The target is an AP2 domain-containing protein from Bacillaceae: MTSNLYQAKAGDGFKMTGMNRRNSFFSTPKEAVSEALALKEKMDKRYENGIEWDYNGKMTGSTNKMKILRGYLNGDRESVAFYLQIVTVKNQKEKVSVVSPKKPKTVSSKDKEVLNKVIKLLK

The starting design is a 65-residue minibinder: SREAVHELFPKILRQFVREIKEVKRKLEEYKGDEEKVRKLEKELEELYQGERIVVREHEEFMAQN

Co-folded model of the target and the binder:
Amino acid sequence: MTSNLYQAKAGDGFKMTGMNRRNSFFSTPKEAVSEALALKEKMDKRYENGIEWDYNGKMTGSTNKMKILRGYLNGDRESVAFYLQIVTVKNQKEKVSVVSPKKPKTVSSKDKEVLNKVIKLLK
Amino acid sequence: SREAVHELFPKILRQFVREIKEVKRKLEEYKGDEEKVRKLEKELEELYQGERIVVREHEEFMAQN
């Protein structure tokens, strides 16, 4: 079976200065989204829930580096954009840490919709 | 330094979150007082503009460093 591996990132749109576990890989998209949602939880705490997440936005980017959700500080689309990203790693032959994801404490119905869309897109 | 900017930038943005939340709270508190609402709306616009300036300056710094 030629399986892909996945990574999760959360960032502020600059040189990926946000949160991730750089050397941690997940075996399924579901696990990567779980990690991304846990990172989102940390970002929400970091910015005192000032990020307004746009659940009506489209997922963009390549299938290898997909931005699955965007948010905006104080809802200001002219300001910095925050995002969650799933990185798909194809044909990884080197030894890597395949790990279990961190889990968010709560998952909203909108977050579950994001998960379901990602699973459909990354099969 | 890049590390100092990475640590400072989130702190500055959090301060804008706090200040904007407070102005929005006051807008609800003084609903119906046209003079206070006008002053608060001006303050809110100035806060959004300040936030955008800080973000632009940070982007320019990161692009050069």

The binder presents two helices to the target. The first lies across the target's R46, Y47, E48 and L73, while the second reaches the target's F14 and a loop carrying N74, D76, E78, S79 and V80. Every structure and binding outcome here is computed, not measured.

Round 1 tries Y48R+E51P. Binder Y48 rests against target N74 and D76 and hydrogen-bonds to the N74 backbone; binder E51 hydrogen-bonds to target N74 and S79. Predicted binding holds steady, so the starting design stays. The arginine only grazes D76, and the proline touches target L73. The lost hydrogen bonds may be offset by removing a negative charge near D76.

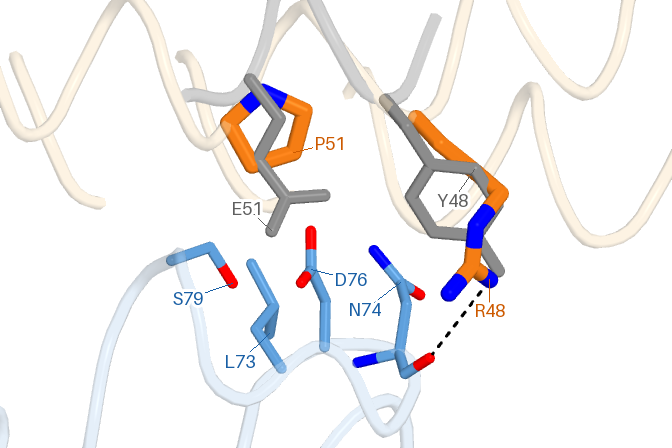
Y48R+E51P beside target L73, N74, D76 and S79, with old side chains gray, new ones orange and target residues blue. Dashes in these pictures mark polar contacts in a single prediction; the description keeps to bonds found in a majority of the models.

Round 2 tests K21R+H58F. Binder K21 hydrogen-bonds to the backbone of target E48, and binder H58 leans on target F14. The modelled interface is likely better than the starting one, and both substitutions carry forward. The new residues keep the same partners. Phenylalanine may offer F14 a more hydrophobic face, though neither substitution is tested alone.

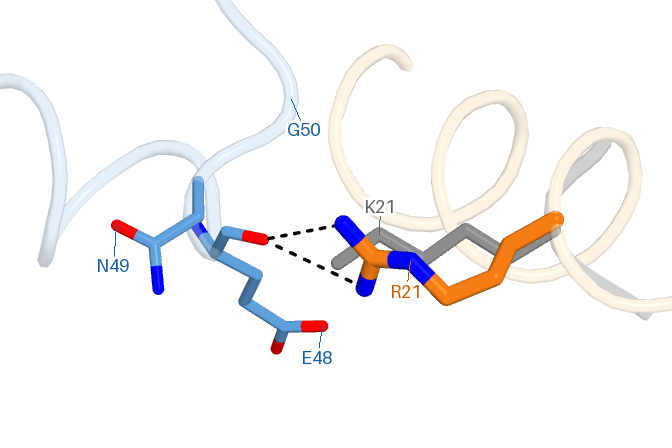
K21R near target E48, N49 and G50.

Round 3 brings F16V+F58L. Binder F16 only brushes target N74, while F58 sits against target F14. The predicted verdict is steady, and neither is kept. Valine still brushes N74, and leucine finds no lasting partner. New contacts from binder V5 and F9 to target M16 may compensate.

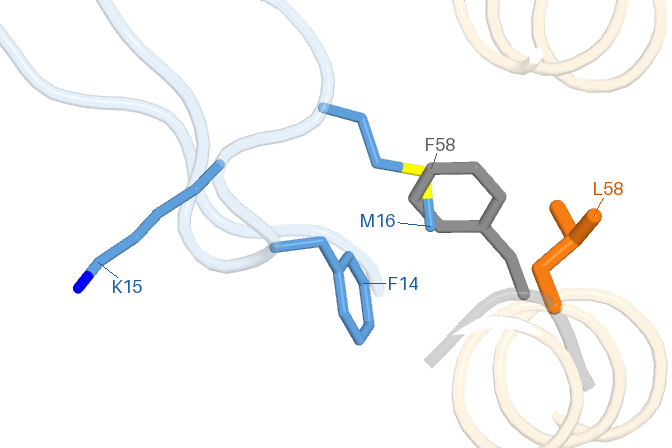
F58L near target F14, K15 and M16.

Round 4 tries R21H+V55M. Binder R21 bonds to the backbone of target E48, and V55 touches target V80. Computed binding deteriorates sharply, and the pair is dropped. Methionine meets target F14 and S79, but histidine loses the backbone bond, perhaps for lack of reach. Binder E51 also loses its hydrogen bond to S79, so either substitution could be responsible.

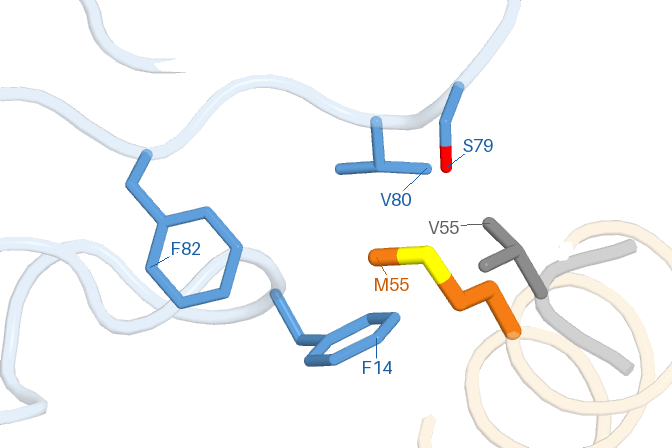
V55M among target F14, S79, V80 and F82.

Round 5 makes R52D, at an arginine that forms salt bridges with target D76 and E78. The predicted interface is much worse than that of the best design so far, so R52 stays. The variant cannot be placed reliably on the target, plausibly because aspartate turns attraction to two carboxylates into repulsion.

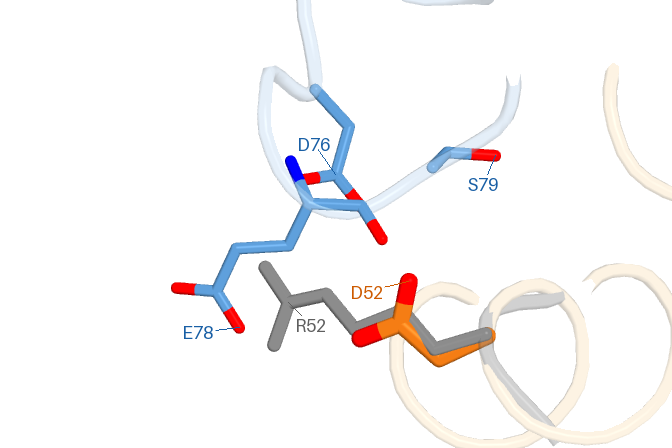
R52D, overlaid on the earlier pose, beside target D76, E78 and S79.

Round 6 tests P10E+E59K. Binder P10 touches target Y47, and E59 touches target F14. The computed verdict is improved binding, and both are adopted. Those contacts persist, and E10 adds a salt bridge to target R46 despite lying near target D12. Binder H6 gains a hydrogen bond to D12, and binder K24 a salt bridge to target E52. Better charge pairing and removing a proline from a helix could both contribute.

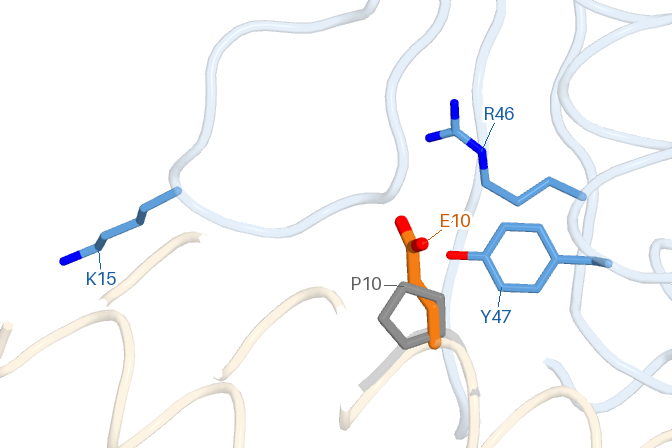
P10E near target K15, R46 and Y47.

Round 7 pairs V17H+R52H. Binder V17 nestles against target G50 and L73, while R52 bridges the target's acidic loop. Predicted binding deteriorates greatly, and both are discarded. No dependable bound arrangement emerges. Histidine may be too bulky and polar at 17, and too short and weakly charged at 52.

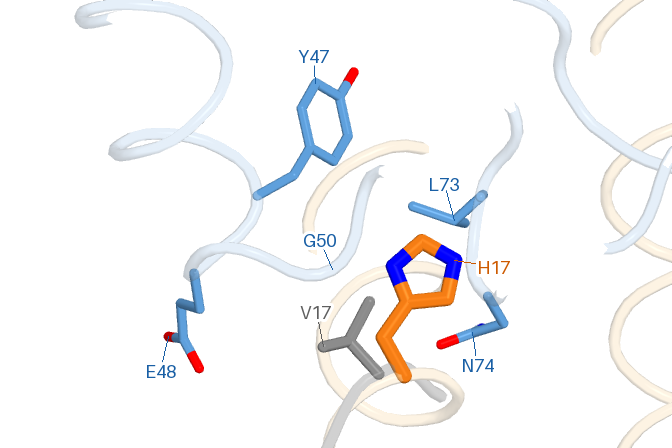
V17H, overlaid on the earlier pose, near target Y47, G50 and L73.

Round 8 tries Y48K, replacing the tyrosine that contacts target N74 and D76. The modelled interface is likely better, making this the best design so far. Lysine merely grazes D76, while binder F9 gains contact with target V80 and binder R14 shifts from target E48 to Y47. The K24 salt bridge disappears. These contacts do not clearly explain the gain, though positive charge may suit the acidic loop. The similar Y48R could have been masked by its accompanying proline.

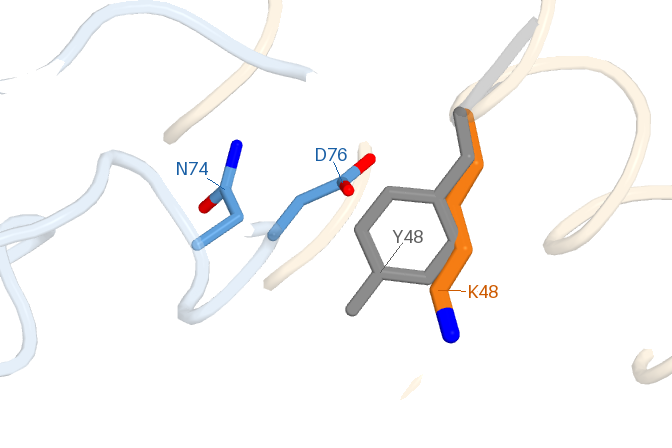
Y48K beside target N74 and D76.

Round 9 makes R18Y, where the arginine lies against target E48 in a salt bridge. The predicted verdict is much worsened binding, so R18 remains. Tyrosine still touches E48 and hydrogen-bonds to it, suggesting that a neutral partner cannot replace the charge pair.

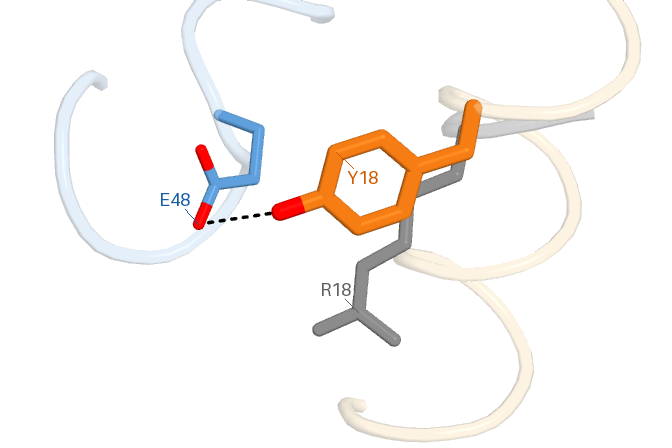
R18Y beside target E48.

Round 10 tests E10L+V17I. Binder E10 now sits near target D12 without its earlier salt bridge, and V17 touches target G50 and L73. Computed binding deteriorates steeply, and neither is retained. Leucine meets target R46 and Y47, and isoleucine also reaches Y47. Binder L13 loses Y47 and binder H6 loses its bond to D12, so the new hydrophobic contacts may come at their neighbours' expense.

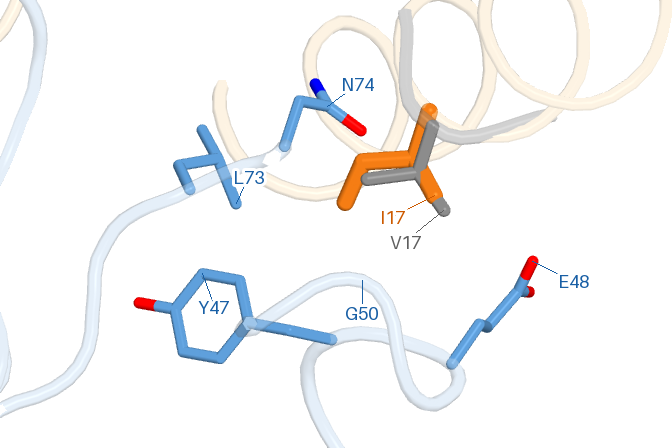
V17I among target Y47, G50 and L73.

Round 11 brings F16N+F58N, at phenylalanines that respectively brush target N74 and rest on target F14. The modelled interface is likely far worse, and both phenylalanines stay. The variant has no trustworthy placement. Asparagine is polar and a poor helix former, so it may undermine both the F14 contact and the binder's fold.

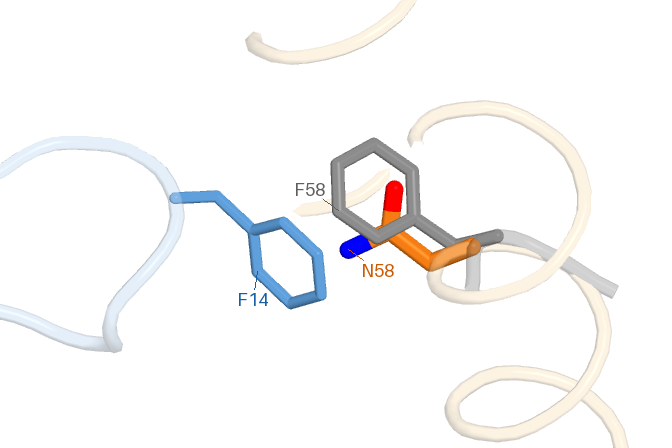
F58N, overlaid on the earlier pose, beside target F14.

Round 12 tries I20T+R21K. Binder I20 touches target N74, and R21 bonds to the backbone of target E48. The computed verdict is steady, leaving the best design so far unchanged. Lysine preserves the backbone bond, and threonine adds a hydrogen bond to N74. Such a bond may bring little when it replaces bonds to water.

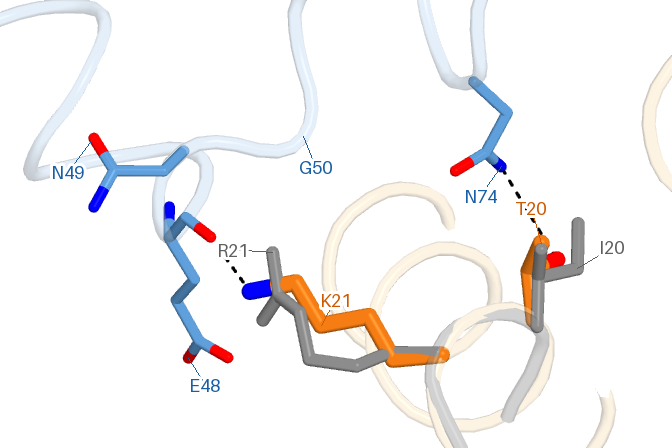
I20T+R21K near target E48, N49, G50 and N74.

Round 13 pairs E10V+R21K, changing the binder residues near target D12 and the target E48 backbone. Predicted binding deteriorates, and the pair is set aside. Valine contacts target R46 and Y47, and lysine keeps the backbone bond, but binder F9 and M62 lose target V80 and F14, respectively. Valine is the likelier cause, since lysine is tolerated alongside I20T.

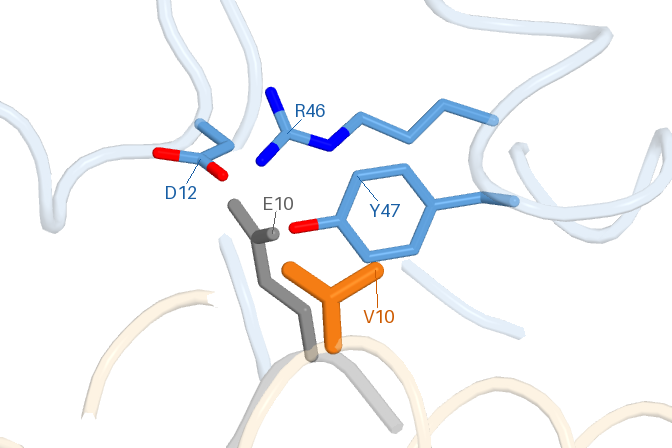
E10V near target D12, R46 and Y47.

Round 14 makes E10R, reversing the charge close to target D12. The predicted interface is far worse, so E10 stays. Arginine lies against target R46 and Y47, bringing two positive charges together. Along with the leucine and valine results, this suggests that complementing R46 matters more than avoiding D12.

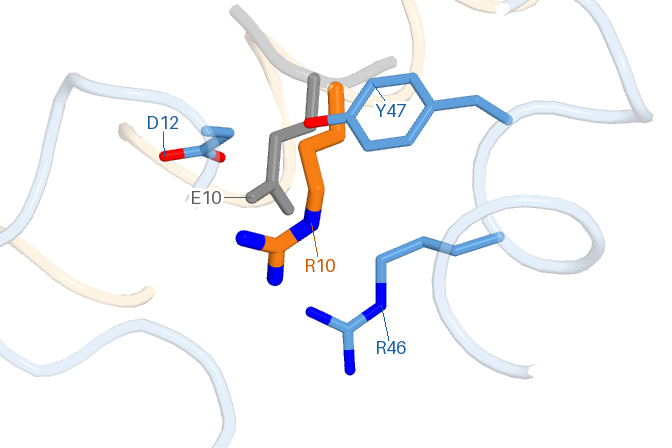
E10R near target D12, R46 and Y47.

Round 15 tests L13M+K24Y. Binder L13 fits among target Y47, L73 and V80, while K24 skims target E52 and N74. The computed verdict is worsened binding, and neither carries forward. Methionine keeps leucine's partners, and tyrosine makes no stable contact. Methionine's flexibility or the loss of positive charge near E52 could explain the decline.

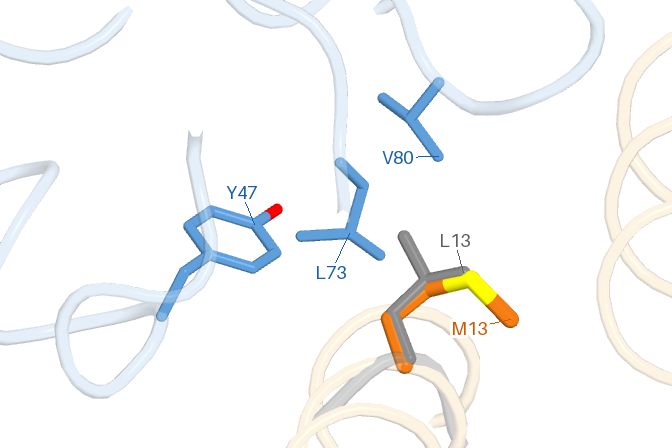
L13M among target Y47, L73 and V80.

Round 16 tries R14N+F58I. Binder R14 touches target Y47, and binder F58 touches target F14. Modelled binding deteriorates severely, and both are rejected. Isoleucine still meets F14, and asparagine keeps Y47 while bonding to the backbone of target R46. However, binder F9 and L13 lose target V80, and L13 also loses Y47, which suggests a loosened hydrophobic centre.

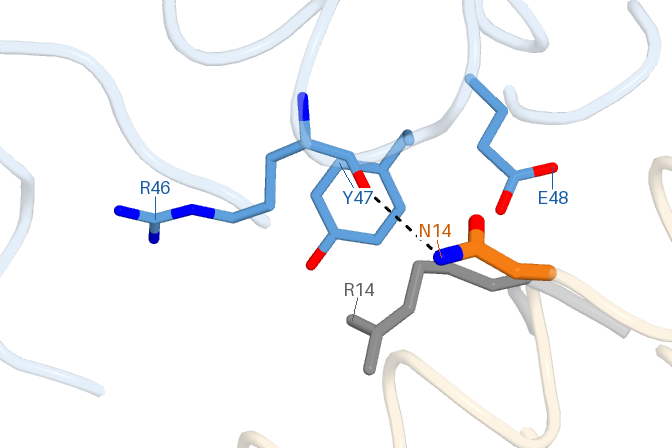
R14N beside target R46, Y47 and E48.

Round 17 makes F58V alone, again opposite target F14. The computed interface is likely much worse, so F58 remains. Valine touches F14, but binder M62 no longer does. Since leucine is tolerated alongside F16V, an aromatic ring may be optional, while branching close to the backbone, as in valine and isoleucine, may suit this helical position poorly.

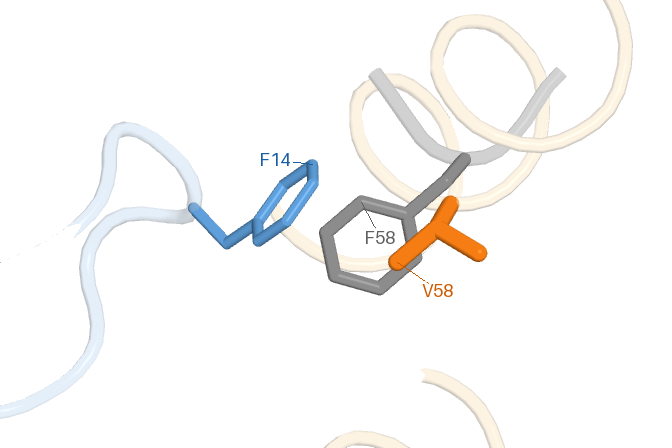
F58V beside target F14.

The best design overall carries P10E+K21R+Y48K+H58F+E59K and is predicted to bind far better than the start: SREAVHELFEKILRQFVREIREVKRKLEEYKGDEEKVRKLEKELEELKQGERIVVREFKEFMAQN

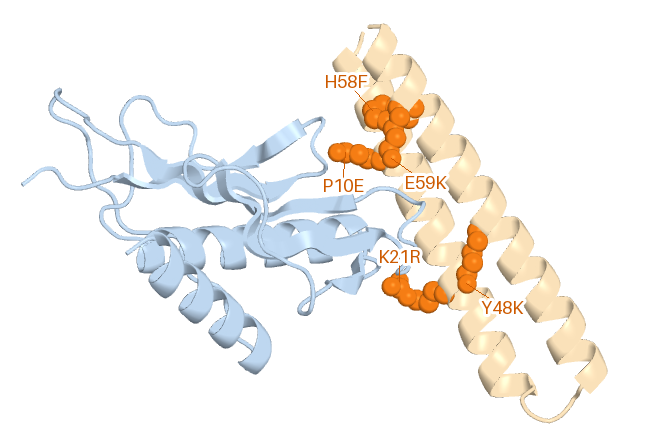
The final complex, with the target pale blue, the binder pale orange and the substituted side chains as orange spheres.

The predictions favor a hydrophobic centre bordered by complementary charges. Binder F9, L13, V17 and V55 cover the patch formed by target Y47, G50, L73 and V80, while binder F58, K59 and M62 meet target F14. Position 58 does well with phenylalanine and appears to tolerate leucine. Around this centre, the models favor arginine at 18 for target E48, arginine at 52 for target D76 and E78, lysine at 48 near D76, and glutamate at 10 near target R46. Position 21 suits a long hydrogen-bond donor, arginine or lysine.

The clearest things to avoid, each tested alone, are reversing the charge at 10 or 52, trading the salt bridge at 18 for a neutral hydrogen bond, and shrinking 58 to valine. Paired substitutions also caution against hydrophobic residues at 10 and bulkier ones at 17 or 55.